Q: The target is a helix-turn-helix transcriptional regulator from Pseudomonadota.

Its sequence is: IEAGIVERVRAALLELIPGGLATAEDVARSLAISKRTLQRRLGEEGASFKAVLADVRERLAWHYLDRSDLPYSQIAFLLGYQDPNSFFRAFSTWTGMTPDAARTRATR

The starting minibinder is: MLLKDLTKEQAKEVAKRLAEYVSKANRPLDEEDMKRFFESNGVTASEDFIRLLVYLVDFARFDGFSVEQKERMFYNFILNSMQ

Backbone model:
Amino acid sequence: IEAGIVERVRAALLELIPGGLATAEDVARSLAISKRTLQRRLGEEGASFKAVLADVRERLAWHYLDRSDLPYSQIAFLLGYQDPNSFFRAFSTWTGMTPDAARTRATR
Amino acid sequence: MLLKDLTKEQAKEVAKRLAEYVSKANRPLDEEDMKRFFESNGVTASEDFIRLLVYLVDFARFDGFSVEQKERMFYNFILNSMQ
Repeated sequence: IEAGIVERVRAALLELIPGGLATAEDVARSLAISKRTLQRRLGEEGASFKAVLADVRERLAWHYLDRSDLPYSQIAFLLGYQDPNSFFRAFSTWTGMTPDAARTRATR
Repeated sequence: MLLKDLTKEQAKEVAKRLAEYVSKANRPLDEEDMKRFFESNGVTASEDFIRLLVYLVDFARFDGFSVEQKERMFYNFILNSMQ
């Protein structure tokens, strides 16, 4: 069964994000399609690139927070953020808490 | 040879070998395992690189990525770390 465009974007992001590559252009290049085609196909599945990226990054953030004691700036690097403050703001938006608070809860 | 001095072709070869090594591992891999891997390939990598790589490897093993997916992931990470 062929994966839909959302799943293809997720898979591409998992491979690209450790390289600091997280734009729609980066993913479109990886999938050998235009950015316009990518965004159109995402729209057909009711998704946006921004929403898919945020979902992937949040899942990765929880993975690293739960399984490591890495400094938060290094987690930000693994999530493909150019600057840790962007990660802190995004994480707060996703979860309503700081990474430190989240890590404390994850260590049950 | 320092990690930052690899050519893209050398980085691709190291990523391929790393993906194969990780895929064949039958136990969790730690910092010493990664350090030995890079030493055996003639590459000197920083402690920060090795520590981050351990958690990326853990993620790659946890989600069941194919060898080819791991290779692309590790290649992208190595290139980013050479910056």

A: The structures and the effect of each change are inferred from computer predictions, not measured.

Q: What happens when binder Asp58 changes to Trp?

A: Predicted affinity decreases sharply. Asp58, on the binder's third helix, forms a salt bridge with target Arg67, whereas Trp only grazes that arginine. The charge pair is gone, but the cost may owe more to placing a bulky ring at a polar site. The starting design remains the incumbent, the best so far and the basis for the next step.

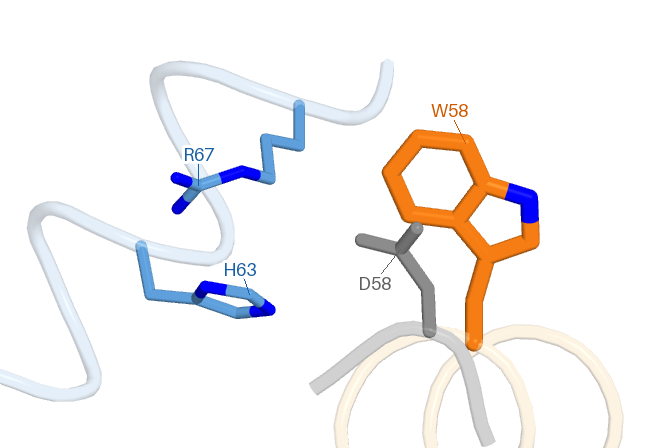
Binder Asp58 to Trp, with the old side chain in gray, the new one in orange, and target His63 and Arg67 in blue. Throughout, dashed lines are the polar contacts of just the one model drawn; only those that persist from model to model count as bonds in the text.

Q: And Asp58 to His?

A: It scores about level with the incumbent, so Asp stays. His gives up the salt bridge to target Arg67 and makes no lasting contact in its place. The bridge therefore looks dispensable, which points to size as the likelier trouble with Trp.

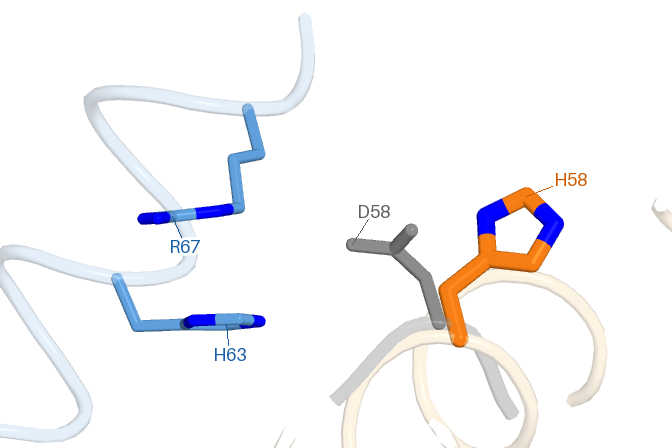
Binder Asp58 to His, beside target His63 and Arg67.

Q: What does Tyr55 to Pro do, on the same binder helix?

A: Computed binding is essentially unchanged, and the change is not kept. Like Tyr, Pro rests against target Tyr64, Ser68 and Leu70. Elsewhere, binder Asp58 gains a hydrogen bond to target His63, while binder Phe77 and Asn80 lose touch with target Phe77, and Asn80 loses its hydrogen bond to the backbone of target Pro18. Proline tends to strain a helix, so the tie may hide offsetting effects.

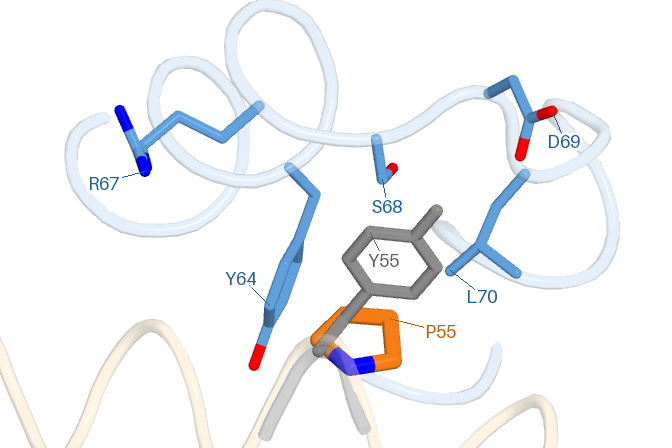
Binder Tyr55 to Pro, with target Tyr64, Ser68 and Leu70.

Q: How does the binder's Phe77 to Glu fare?

A: It scores far below the incumbent. This Phe, on the fourth helix, lies against target Pro18 and the target's own Phe77. With Glu, the prediction no longer settles on a reliable bound arrangement. A likely reason is that a carboxylate is costly to bury against nonpolar rings, which cannot replace the water it sheds.

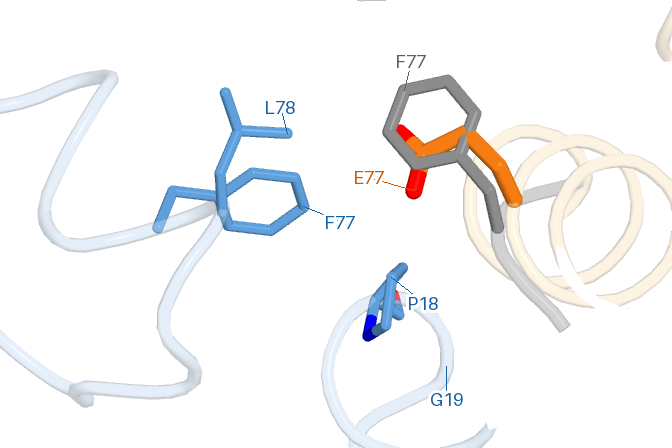
Binder Phe77 to Glu, near target Pro18, Phe77 and Leu78.

Q: What about binder Asn80 to Leu?

A: That is a predicted loss. Asn80, also on the fourth helix, touches target Gly19 and Phe77 and hydrogen bonds to the backbone of target Pro18. Leu keeps the packing, but its side chain cannot form that bond. The two Phe77 rings also lose contact, although binder Asp58 gains a hydrogen bond to target His63. The amide seems to suit this stretch of backbone better than a hydrocarbon of similar size.

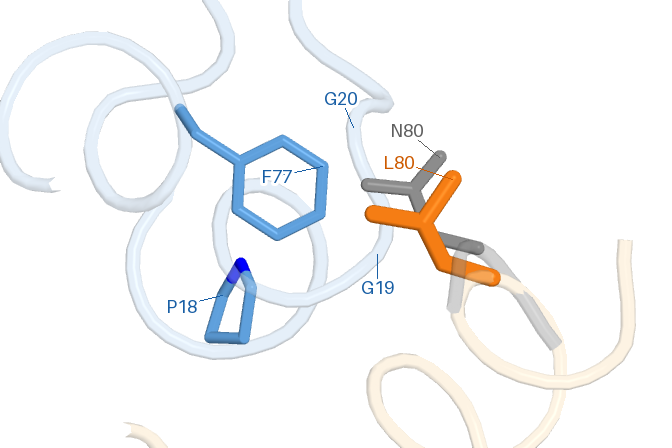
Binder Asn80 to Leu, alongside target Pro18, Gly19 and Phe77.

Q: Suppose the change is binder Leu56 to Phe.

A: Computed binding goes down steeply. Both side chains reach from the third helix to target Pro18, and the only contact lost is the packing of binder Arg72 against target Glu15. That hardly explains so large a drop. Possibly the broad, rigid ring fits poorly in a space that suits Leu.

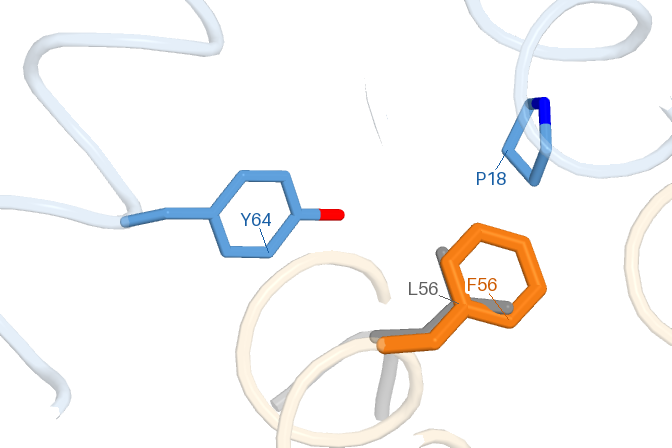
Binder Leu56 to Phe, with target Pro18 and Tyr64.

Q: What comes of binder Phe62 to Gln?

A: Predicted affinity increases, and this design becomes the incumbent. Phe62, on the third helix, leans on target His63, while Gln only brushes it. No new contact accounts for the gain. One reading is that the position lies at the rim of the interface, where a polar side chain that can stay in water is more suitable than an aromatic ring.

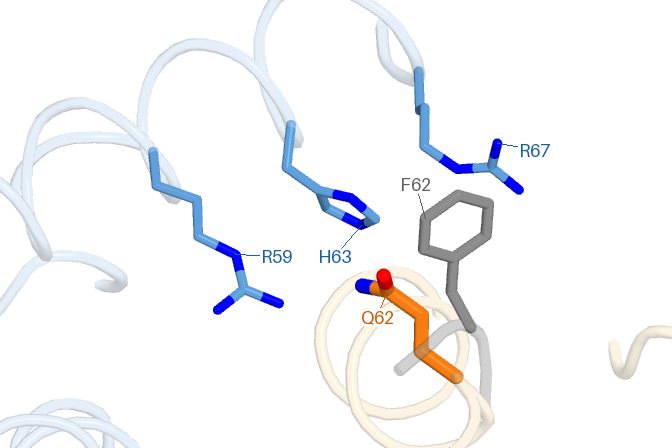
Binder Phe62 to Gln, near target Arg59, His63 and Arg67.

Q: With Gln62 in place, what does binder Phe77 to Leu do?

A: It is predicted to diminish binding, so Phe stays. Leu still meets target Phe77 but no longer reaches target Pro18, and binder Arg51 and Leu52 both lose contact with target Leu70. Being nonpolar is apparently not enough here, and the reach of the ring probably matters too.

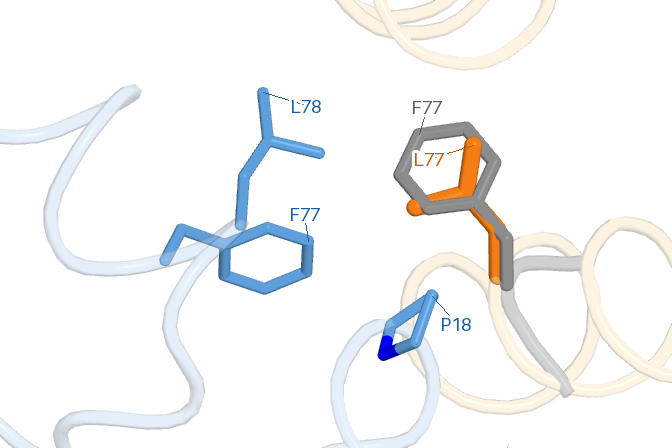
Binder Phe77 to Leu, beside target Pro18, Phe77 and Leu78.

Q: And binder Leu56 to Met?

A: This scores below the incumbent. Met touches target Pro18 just as Leu does, so the contacts leave the loss unexplained. Taken with the Phe result, it suggests a preference for the compact, branched shape of Leu over a longer chain or a ring.

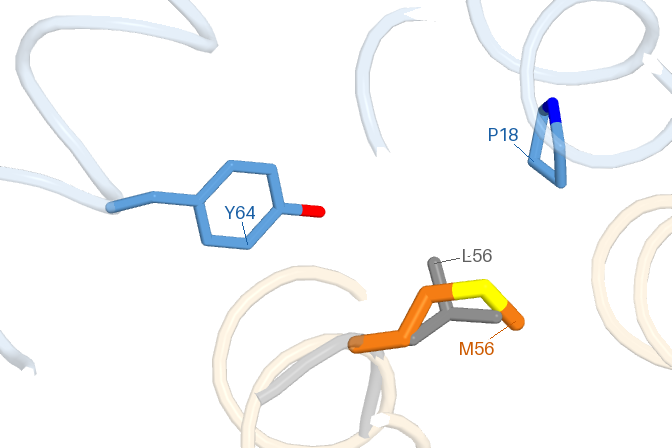
Binder Leu56 to Met, next to target Pro18 and Tyr64.

Q: What is the effect of binder Met73 to His?

A: It brings a large predicted loss. Met73, on the fourth helix, nestles against target Leu14 and Glu15. His trades that packing for a hydrogen bond to the backbone of target Leu14 and contact with target Pro18, while binder Leu56 picks up target Leu78. The new contacts do not compensate, perhaps because a flexible, nonpolar chain follows this surface better than a stiff, polar ring.

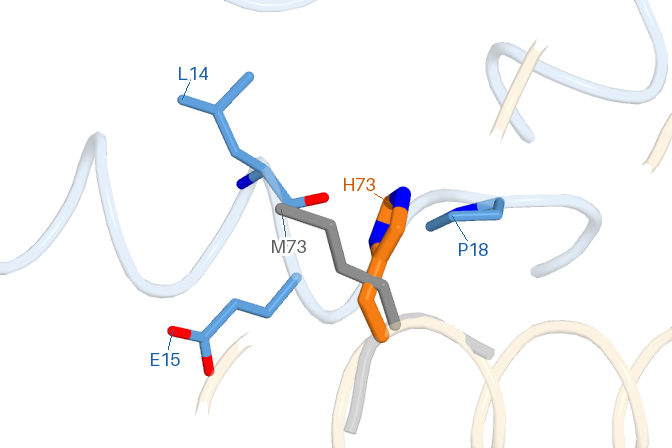
Binder Met73 to His, with target Leu14, Glu15 and Pro18.

Q: How about binder Arg51 to Glu?

A: Predicted affinity decreases, and Arg is retained. Either residue sits on the third helix against target Leu70, so the contacts show no cause. Reversing the charge may alter longer-range electrostatics, or the shorter Glu may offer the leucine less nonpolar surface.

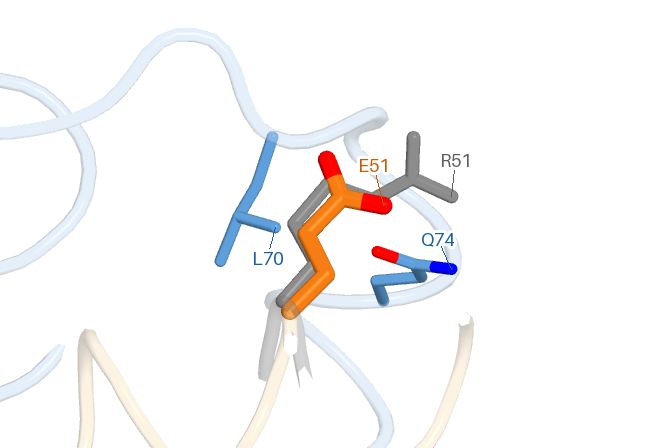
Binder Arg51 to Glu, near target Leu70 and Gln74.

Q: Where does binder Tyr55 to Gln land?

A: It scores above the incumbent and replaces it. Before this step, Tyr55 contacts target Tyr64, Arg67, Ser68 and Leu70, and Gln keeps all but Arg67. The large ring seems unnecessary on this partly polar patch. Gln removes it while remaining comfortable in a helix, which could be why it gains where Pro only ties.

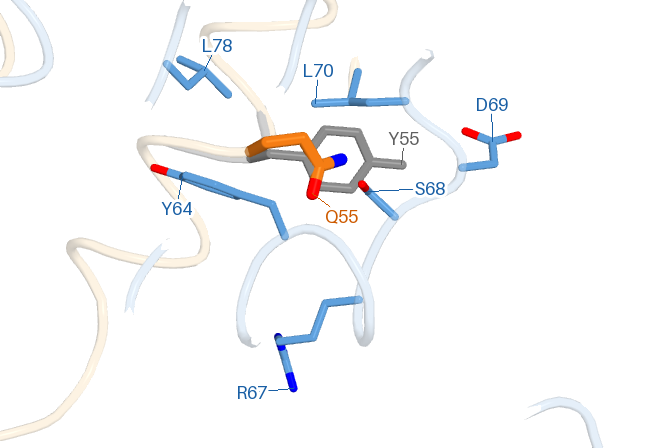
Binder Tyr55 to Gln, among target Tyr64, Arg67, Ser68 and Leu70.

Q: The binder now carries Gln55 and Gln62. What does Leu52 to Met do?

A: Computed binding goes up, and Met52 joins the incumbent. From the third helix, Leu52 touches target Leu70, Gln74, Phe77 and Leu78. Met lets go of Leu70 and holds the rest. Meanwhile, binder Asp48 gains a hydrogen bond to target Gln74, and binder Phe77 picks up contact with target Phe77. The unbranched chain may let its neighbors settle more closely against the target.

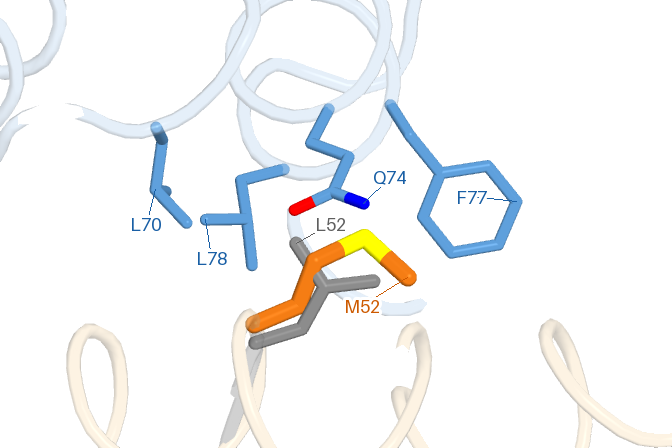
Binder Leu52 to Met, with target Leu70, Gln74, Phe77 and Leu78.

Q: What follows from binder Asp58 to Gln in that design?

A: Predicted affinity holds about steady, and Asp stays. In this incumbent, Asp58 has both a hydrogen bond to target His63 and the salt bridge to target Arg67, while Gln has no stable partner. As with His, losing attractive-looking polar contacts makes little difference, possibly because water serves those groups nearly as well.

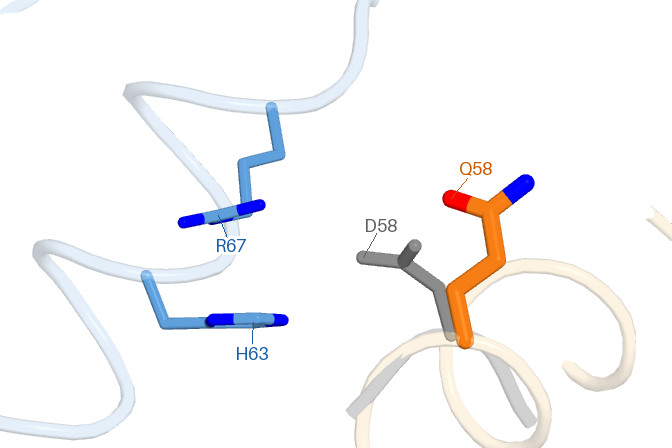
Binder Asp58 to Gln, beside target His63 and Arg67.

Q: And binder Met73 to Trp?

A: That is predicted to diminish binding greatly. Met fits against target Leu14 and Glu15, but with Trp the binder cannot be placed with confidence, so there are no new contacts to interpret. Both rings tried here fare badly, which suggests a site that needs a slim, pliable side chain.

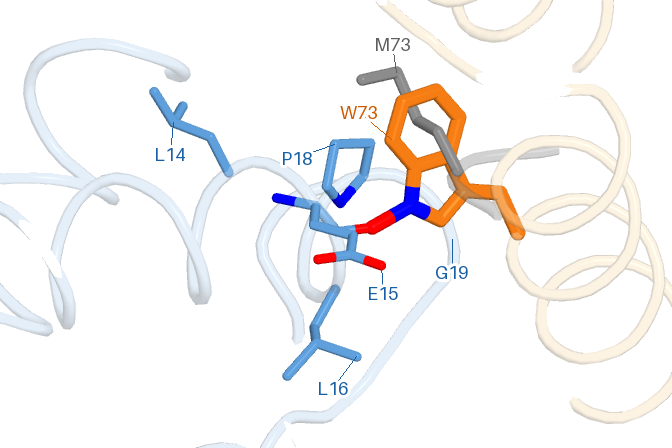
Binder Met73 to Trp, near target Leu14, Glu15 and Pro18.

Q: What happens with binder Gln62 to Asp?

A: There is no clear predicted gain or loss, so Gln remains. Both residues only skim target His63. Binder Asp63 gains a salt bridge to target Arg59, and binder Met73 adds contact with target Pro18, without net benefit. This fits a rim position that accepts either a neutral or an acidic polar residue.

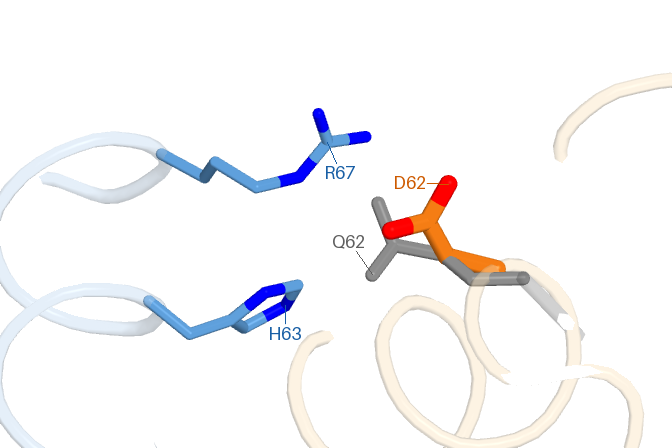
Binder Gln62 to Asp, with target His63 and Arg67.

Q: How does binder Gln55 to Ala compare?

A: It scores about the same as the incumbent, which keeps Gln. Ala still touches target Tyr64 and Leu70, though it loses target Ser68. Since a methyl group does about as well, the earlier gain probably owes more to removing the Tyr ring while preserving the helix than to anything specific about the amide.

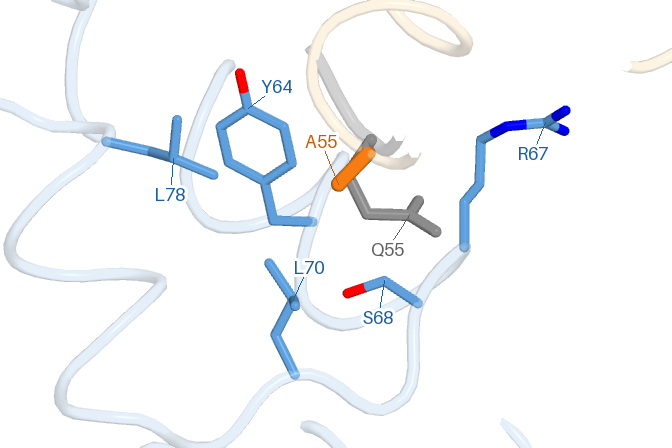
Binder Gln55 to Ala, alongside target Tyr64, Ser68 and Leu70.

Q: Which design comes out best overall?

A: The one combining Leu52 to Met, Tyr55 to Gln and Phe62 to Gln. It scores far above the start, and its interface is predicted with confidence.

Its sequence is: MLLKDLTKEQAKEVAKRLAEYVSKANRPLDEEDMKRFFESNGVTASEDFIRMLVQLVDFARQDGFSVEQKERMFYNFILNSMQ

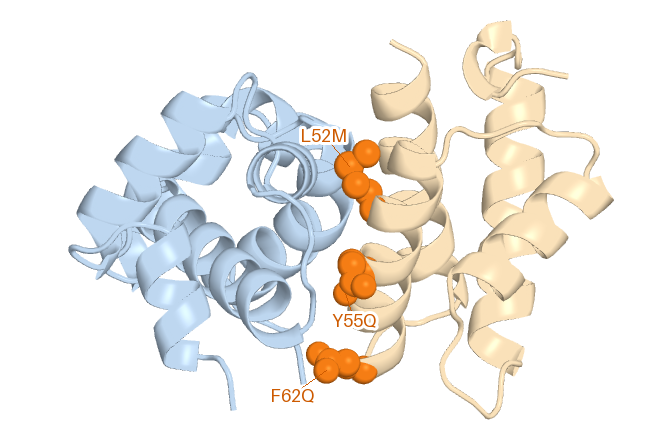
The whole final complex, with the target in pale blue, the binder in pale orange, and the changed side chains Met52, Gln55 and Gln62 as orange spheres.

Q: So what does this target want from a binder?

A: The predictions favor closely fitted nonpolar side chains, presented by the binder's third and fourth helices to target Leu14, Pro18, Phe77 and Leu78. On the binder, that means flexible Met at 52 and 73, branched Leu at 56 and aromatic Phe at 77. Binder Phe59 and Phe65 also cover target Leu14, though no step tests them.

Among the binder's polar residues, Asn80 is favored over Leu, probably for its bond to the target backbone. Binder Arg72 pairs with target Glu15, binder Asn76 bonds to that residue's backbone, and binder Asp48 bonds to target Gln74, but their individual worth is untested. The binder has more freedom at 55, which takes Gln or Ala, at 62, which takes Gln or Asp, and at 58, which takes Asp, His or Gln.

The predictions argue against keeping the starting aromatic rings at binder positions 55 and 62, and against Glu at 51, Met at 56 or Leu at 77. They weigh most heavily against Phe at 56, Trp at 58, His or Trp at 73, and Glu at 77.